# A nanobody interface on a YCII-related domain-containing protein

The site on this YCII-related domain-containing protein poses a mixed chemical problem. Aliphatic side chains lie among lysines and glutamates, with a strand running beside the helices, so a binder must cover nonpolar surface while accommodating both signs of charge. The binder here is a 120-residue nanobody, numbered sequentially rather than by an antibody scheme. All structures and outcomes are computed predictions, not laboratory measurements.

Target sequence: MHFIIIARDFKDEKALERRMAARTEHLKNADKLREEGKLVYAAALLNEEGKMAGSIMAVNFDSEAELNETWIKNEPYVLGKVWETVEINKAAPAPVTQDRK

Starting nanobody: QVQLQESGGGLVQAGGSLRLSCAASGSIKNILAMGWYRQAPGKQRELVAHSAKDKPPEYADSVKGRFTISRDNAKNTVYLQMNSLKPEDTAVYYCNAFVSSDSSRWRTYWGQGTQVTVSS

This is the structural model for those sequences.
Amino acid sequence: MHFIIIARDFKDEKALERRMAARTEHLKNADKLREEGKLVYAAALLNEEGKMAGSIMAVNFDSEAELNETWIKNEPYVLGKVWETVEINKAAPAPVTQDRK
Amino acid sequence: QVQLQESGGGLVQAGGSLRLSCAASGSIKNILAMGWYRQAPGKQRELVAHSAKDKPPEYADSVKGRFTISRDNAKNTVYLQMNSLKPEDTAVYYCNAFVSSDSSRWRTYWGQGTQVTVSS
């Protein structure tokens, strides 16, 4: 099952600092998801100043319950007070955007 | 549909203590984190203390060693024990909670705030 995750960061003065502090663990977790075939695409969302202020992630999980239990509840950006909101959208990827093998 | 209610604010002399409480109610499936922010007049809202499930608490440098966050998960309640208060701790204190009311959406809900005033 494909999902698109849209997350928005907190907007307080220290929010970006917290993102940078959690980023190493976030990227390690993303690498693990990638190795398991669960991560399709990830990008930081930038604000008008070009600074990181959110995330978009396209992922594969067997269910929304698995996504929440095995990923979101342990996500460094969630536990580190980086993401203020997370929306989980079921998605049907277009054929043109899928990896070629 | 999630409500957070702070209590325990007030006026206190420098060096004194206060304990803030914040209870979450409404349509709650999960709470992964609760925390405290504060906003002094003319300043931006800042994170004071953060409690996430299965993680040690985190604090702003300005309050480390003086403030302690704790949770009562059975009551969906977070506390902030504030000791050795200073005039610069004067602010409106807001609690928040990172909550799921369904499996598709996580949101941070905010309380209305409680005033803490520390006189010299």
């Amino acid at each position: 099952m494909h999902f698109i995750i849209i997350a928005r960061d907190f907007k307080d003065e220290k929010a970006l600092e917290r993102r940078m502090a959690a980023r190493t663990e976030h990227l390690k977790n993303a690498d693990k998801l990638r190795e398991e075939g669960k991560l399709v695409y990830a990008a930081a969302l930038l604000n008008e100043e070009g600074k990181m202020a959110g995330s978009i992630m396209a992922v594969n999980f067997d269910s929304e319950a698995e996504l929440n239990e095995t990923w979101i509840k342990n996500e460094p950006y969630v536990l580190g007070k980086v993401w203020e909101t997370v929306e989980i959208n079921k998605a049907a990827p277009a054929p043109v955007t899928q990896d070629r093998k | 549909q999630v409500q957070l209610q702070e209590s325990g604010g007030g006026l206190v002399q420098a060096g004194g203590s206060l304990r803030l409480s914040c209870a979450a109610s409404g349509s709650i499936k999960n709470i992964l984190a609760m925390g405290w922010y504060r906003q002094a007049p003319g300043k931006q809202r800042e994170l004071v203390a953060h409690s996430a499930k299965d993680k040690p608490p985190e604090y702003a440098d300005s309050v480390k060693g003086r403030f302690t966050i704790s949770r009562d998960n059975a009551k969906n309640t977070v506390y902030l024990q504030m000791n050795s208060l200073k005039p610069e701790d004067t602010a409106v204190y807001y609690c928040n909670a990172f909550v799921s009311s369904d499996s598709s959406r996580w949101r941070t809900y905010w309380g209305q705030g409680t005033q803490v005033t520390v006189s010299s």

Initially, the nanobody's CDR3 pairs its backbone with the target's Glu84, Val86 and Ile88, while CDR1 and CDR2 approach the target's Lys73, Leu79 and Lys81. Each step mutates the running best, at first the starting design, and is compared with it.

## CDR3 and the neighboring loops

Step 1, F98Y+R105Y, comes out far behind in the prediction. In CDR3, Phe98 rests against the target's Val78 and Glu84, whereas Arg105 only grazes Val86 and Glu87. The added hydroxyl at 98 may be hard to accommodate, but the variant has no reliable pose in which to check.

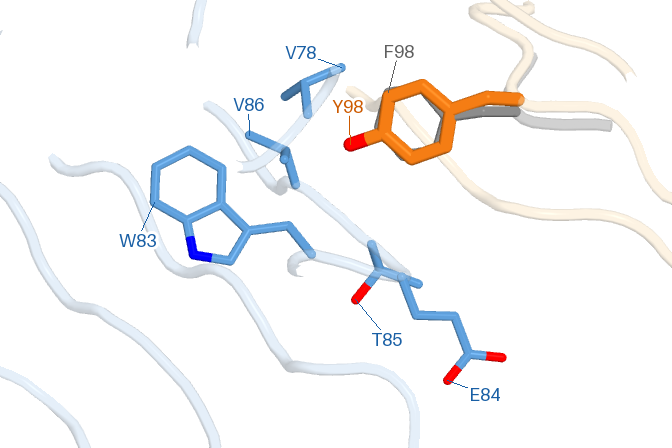
F98Y near the target's Val78 and Glu84, with the old side chain gray, the new one orange and target residues blue. Dashes in these pictures mark polar contacts in a single prediction; a bond that most other predictions lack is treated as absent in the text.

Step 2, L32F+K53N+W106Y, also lands far behind, without a dependable pose. Leu32 in CDR1 lies against the target's Lys73, and Lys53 in CDR2 skims Leu79. Trp106 in CDR3 has most to lose, since it covers the target's Ile72, Lys73 and Val86 and hydrogen-bonds to Asn68, but the mutations cannot be judged separately.

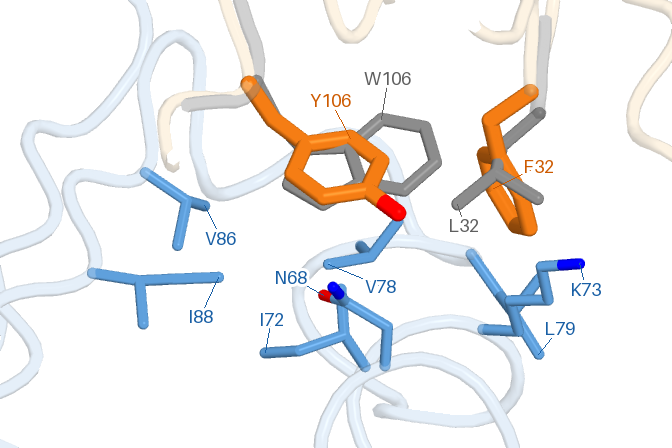
W106Y and L32F among the target's Asn68, Ile72, Lys73 and Val78.

With step 3, H50D+K53Y+F98L, the design falls far behind. Asp50 in CDR2 forms a salt bridge with the target's Lys81 but loses the histidine's hydrogen bond to the Leu79 backbone. Tyr53 finds no lasting partner, and Leu98 hardly reaches the target's Val78 and Glu84. The new charge pair apparently cannot offset the losses.

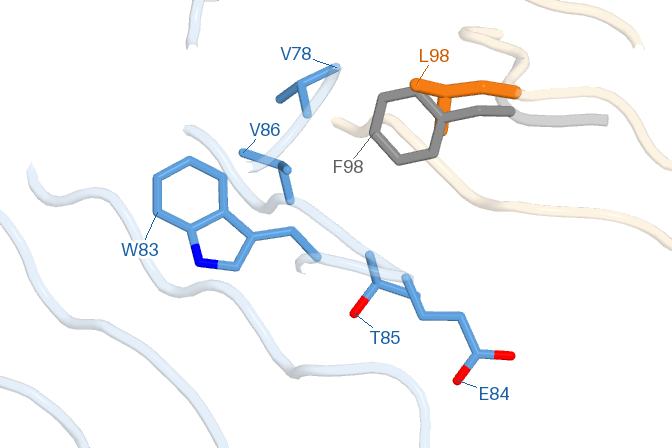
F98L beside the target's Val78 and Glu84.

## The helical surface around Asn68 and Lys73

Step 4, N30D+S103L, comes out ahead and becomes the running best. In CDR1, Asp30 turns a hydrogen bond with the target's Lys73 into a salt bridge. In CDR3, Leu103 gives up the serine's hydrogen bond to the target's Glu64 and leans on Asn68, keeping its backbone bond there. Either the charge pairing or the new packing could explain the gain.

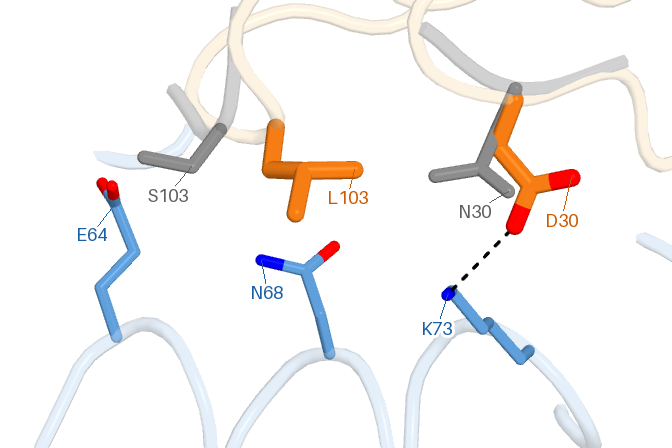
S103L and N30D with the target's Glu64, Asn68 and Lys73.

Step 5, L32F+K55H+R105T, moves ahead again and is carried forward. Leu32 by now touches the target's Lys73 and Val78, and the broader Phe32 ring extends to Leu79. His55 in CDR2 keeps the lysine's contact with Leu79 and adds a hydrogen bond to the target's Lys73 backbone, while Thr105 stays peripheral.

Elsewhere, the nanobody's Glu58 pairs with Lys81, its Gln44 bonds to Glu13, and its Tyr37 releases Asp12 and Arg18. Because L32F also appears in step 2, its effect evidently has to be read alongside its companions.

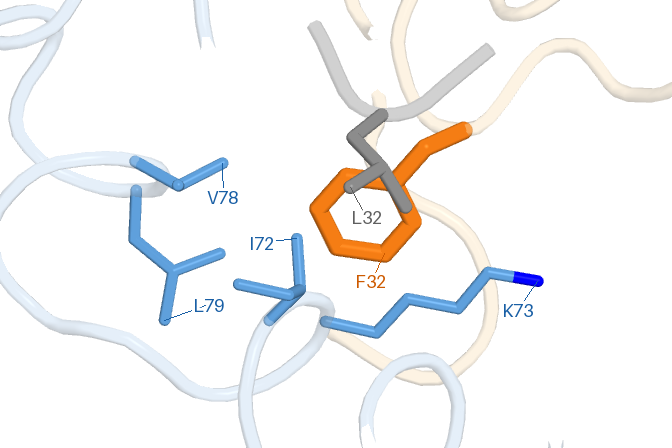
L32F against the target's Lys73, Val78 and Leu79.

## The Val78 and Leu79 patch and its rim

Step 6, F32T+F98L, comes out behind. Leu98 still meets the target's Val78, but the small, polar Thr32 merely brushes it and leaves Lys73 and Leu79. The nanobody's His55 hydrogen bond and Glu58 salt bridge also disappear, suggesting that neighboring contacts depend on how this patch is filled.

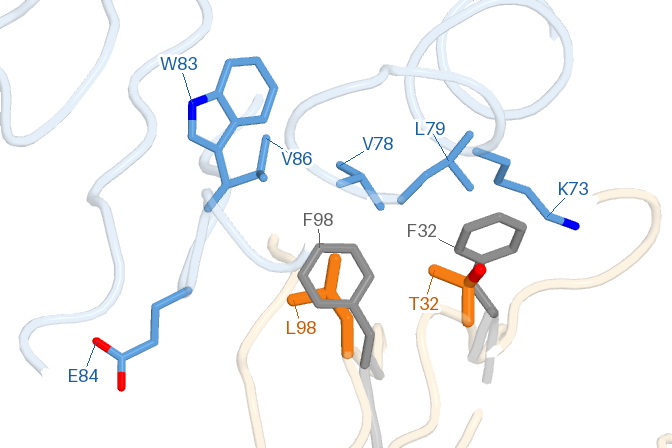
F98L and F32T around the target's Val78 and Leu79.

The prediction likewise puts step 7, D30E+F32M, behind. Glu30 keeps the negative charge but loses the salt bridge to the target's Lys73, so side-chain length may matter. Met32 settles against Ile72 and Lys73, away from the Val78 and Leu79 surface that the ring covers.

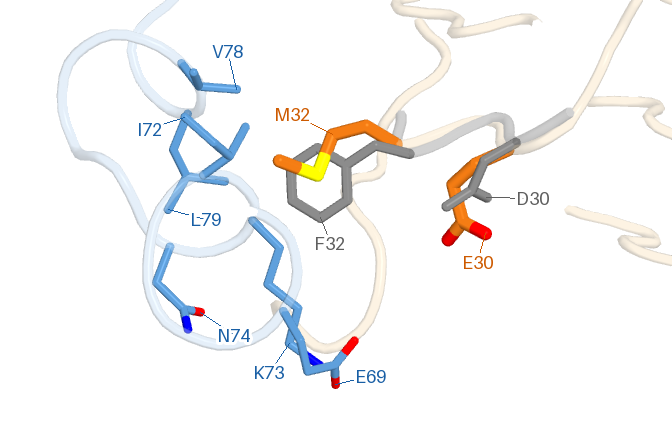
F32M and D30E near the target's Glu69, Ile72 and Lys73.

Step 8, F32L+K53D, trails the running best. Leu32 also shifts toward the target's Ile72 and Lys73. Asp53 replaces a lysine with no stable contact, yet only grazes Lys73, and the nanobody's Asp30 loses its salt bridge there. Another acid near this lysine does not guarantee another charge pair.

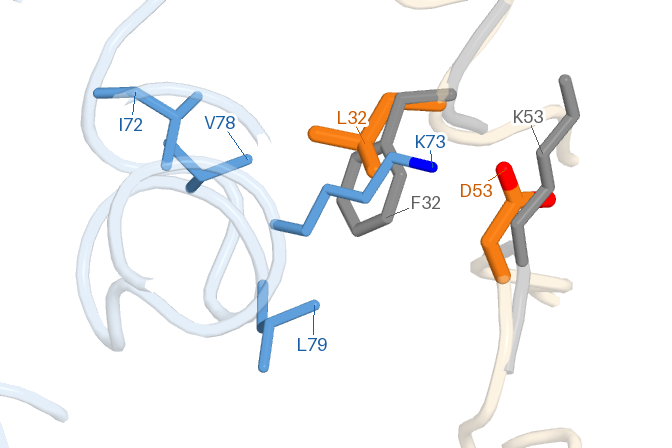
F32L and K53D around the target's Ile72, Lys73 and Leu79.

## The Lys81 loop and the CDR3 tip

Step 9, E58I+F98V, comes out far behind and yields no trustworthy pose. Isoleucine cannot reproduce the salt bridge from Glu58 in CDR2 to the target's Lys81, and valine has much less reach toward Val78 than Phe98. Either loss could contribute.

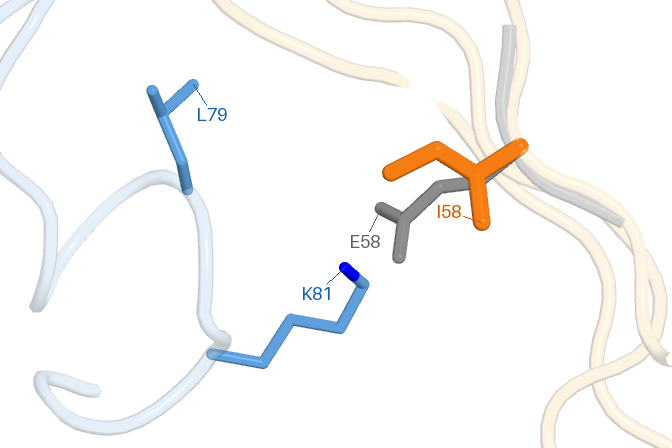
E58I near the target's Leu79 and Lys81, with the variant laid onto the earlier design's pose.

Step 10, S100L+L103N, pulls ahead in the prediction and becomes the running best. In CDR3, Leu100 lightly touches the target's Asn68, where serine has no regular contact. Asn103 loses the backbone hydrogen bond to that residue and gains no partner. These contacts do not explain the improvement.

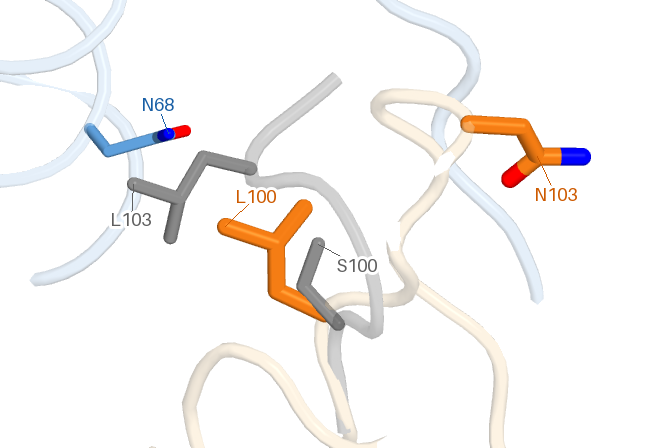
L103N and S100L near the target's Asn68, with the old binder laid onto the new pose.

## From the helical surface to the strand

Step 11, F32Y+H50Q+R107P, drops far behind, and its pose is uncertain. It adds a hydroxyl to the ring over the target's Val78 and Leu79, removes the imidazole beside Lys81, and replaces a CDR3 arginine lying against Thr85. Proline might also distort the strand pairing on either side of position 107.

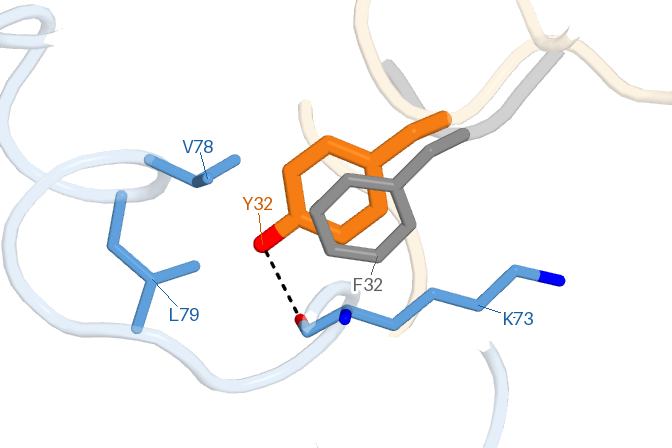
F32Y by the target's Lys73, Val78 and Leu79.

For step 12, F32L+E58Q+S101L, the prediction is again far behind. Leu32 retains only the target's Lys73, and neutral Gln58 trades the Lys81 salt bridge for a glancing contact with Leu79. Position 101 in CDR3 has no consistent partner as serine or leucine, so it offers no visible compensation.

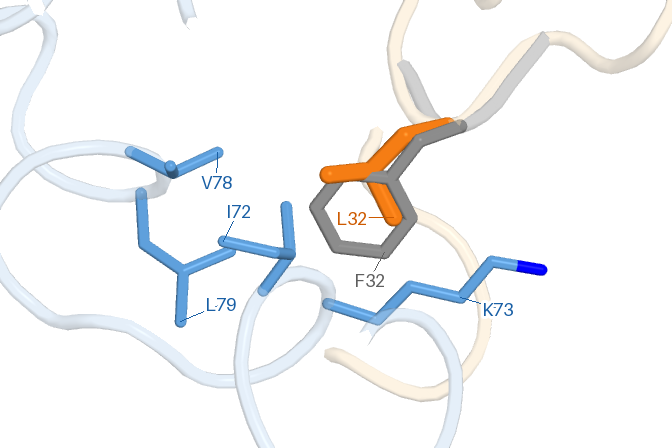
F32L with the target's Lys73, Val78 and Leu79.

Step 13, F32H+S104G, finishes far behind. The more polar His32 ring hydrogen-bonds to the target's Lys73 backbone but abandons Val78 and Leu79. In CDR3, Gly104 loses both the serine's hydrogen bond to the target's Glu64 and its backbone pairing with Ile88, perhaps because glycine leaves the loop more flexible.

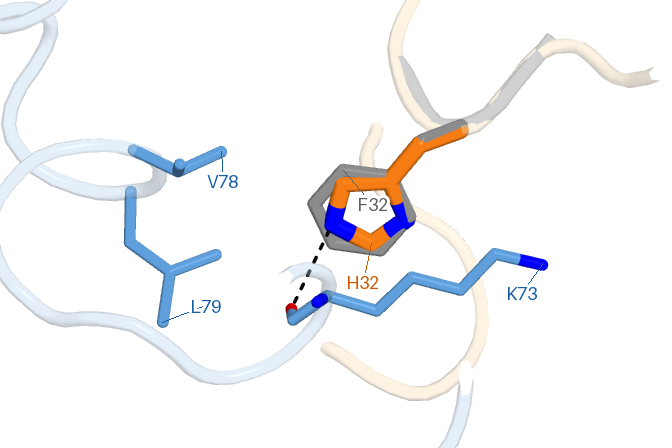
F32H beside the target's Lys73, Val78 and Leu79.

Step 14, F32L+T105S+R107K, comes out behind. Lys107 preserves the contact with the target's Thr85, but Ser105 only skims Glu87, against which the threonine now rests. Leu32 again misses Val78 and Leu79, and the nanobody's His55 loses its hydrogen bond. Even conservative replacements thin the interface here.

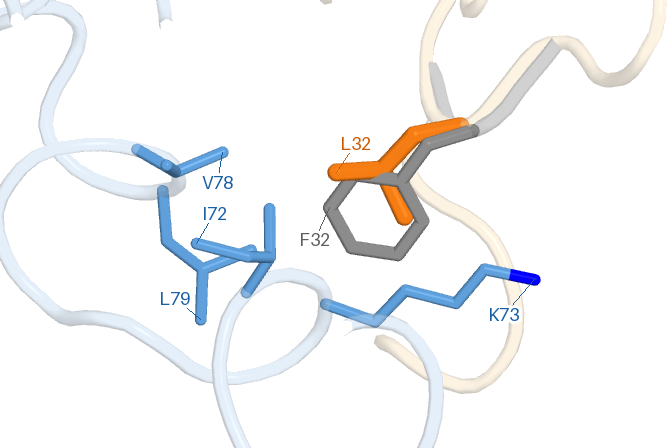
F32L near the target's Ile72, Lys73, Val78 and Leu79.

Step 15, F32V+H50G, ends up far behind. Val32 reaches only the target's Lys73, and Gly50 has no side chain to lay against Lys81. The nanobody's Leu47 and Glu58 also lose Lys81, which suggests that these residues hold the lysine together with His50.

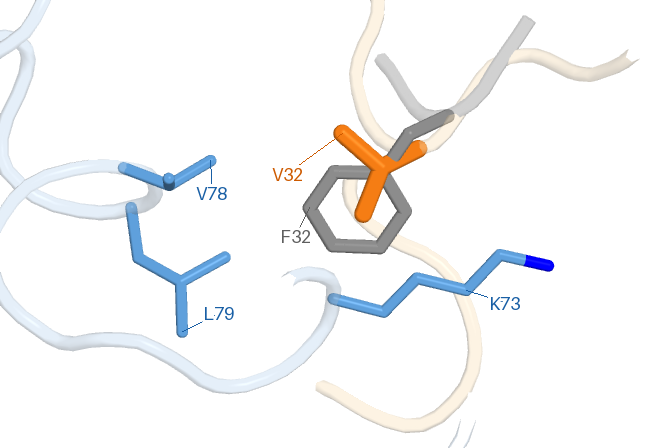
F32V facing the target's Lys73, Val78 and Leu79.

Step 16, F98S+R107Q, falls far behind in the prediction, with no credible pose. Serine removes the ring against the target's Val78, and glutamine shortens the side chain along Thr85. Lost nonpolar cover is a plausible cause, though neither mutation is tested alone.

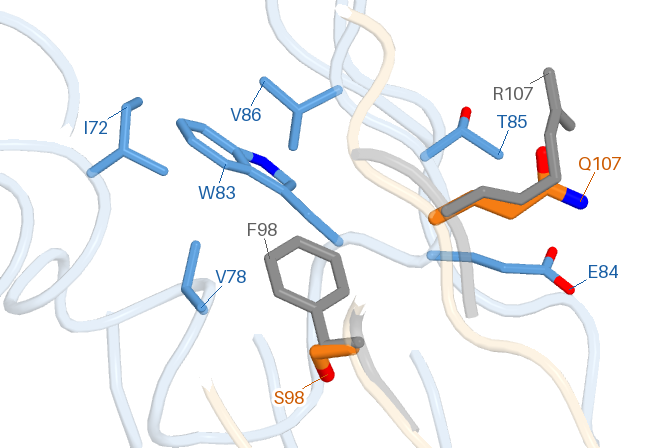
F98S and R107Q near the target's Val78, Glu84 and Thr85.

Step 17, A52D+W106Y, comes out far behind. Tyr106 keeps the hydrogen bonds to the target's Asn68 and Val86 backbone and adds contact with Ile88, but loses Lys73. Asp52 in CDR2, like the alanine, scarcely touches the target's Leu79, yet brings a charge near that nonpolar residue. The nanobody's His55 hydrogen bond is lost too, and either mutation may be responsible.

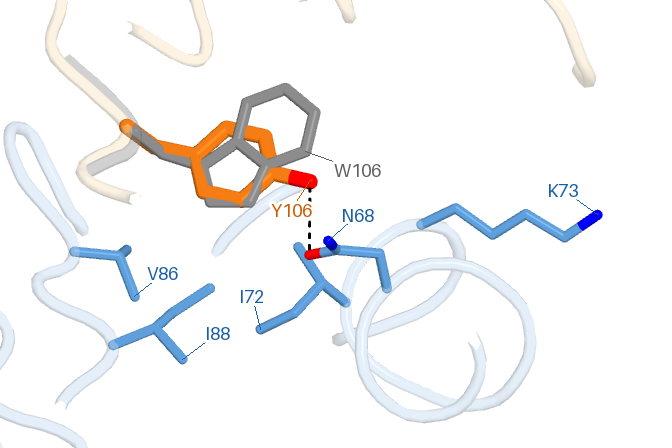
W106Y among the target's Asn68, Ile72, Lys73, Val86 and Ile88.

## What the target asks of a binder

The best design overall comes from step 10 and carries N30D+L32F+K55H+S100L+S103N+R105T. It comes out far ahead of the start, with a confidently predicted interface.

Final nanobody: QVQLQESGGGLVQAGGSLRLSCAASGSIKDIFAMGWYRQAPGKQRELVAHSAKDHPPEYADSVKGRFTISRDNAKNTVYLQMNSLKPEDTAVYYCNAFVLSDNSTWRTYWGQGTQVTVSS

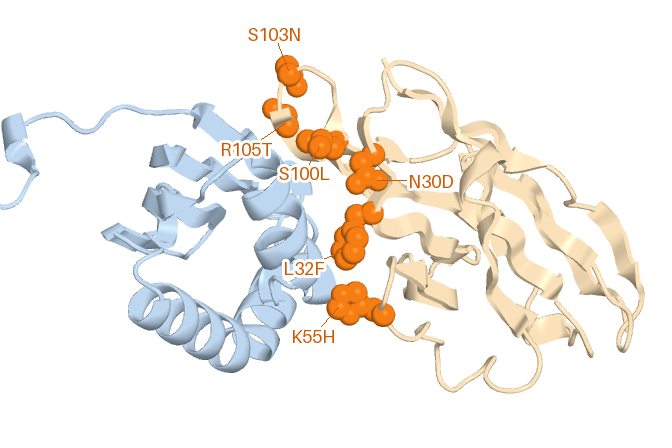
The final complex, with the target pale blue, the binder pale orange and side chains that differ from the start as orange spheres.

The predictions favor large rings over the target's nonpolar surface: Phe32 across Lys73, Val78 and Leu79, Phe98 against Val78, and Trp106 between the helix at Ile72 and the strand at Val86. They also favor preserving the backbone pairing of the nanobody's Ser104, Trp106 and Thr108 with the target's Ile88, Val86 and Glu84.

Around this core, the favored designs give each of the target's Lys73 and Lys81 an acidic partner, Asp30 and Glu58 respectively, even though Asp30 also lies near the target's Glu69. His55 bonds to the Lys73 backbone, and His50 lies against Lys81.

The changes to avoid are smaller or more polar replacements for Phe32, Phe98 and Trp106, loss of His50 or the existing salt bridges, and glycine or proline in the paired stretch of CDR3. Every step combines mutations, so these preferences are inferred from patterns across the predictions rather than from isolated effects.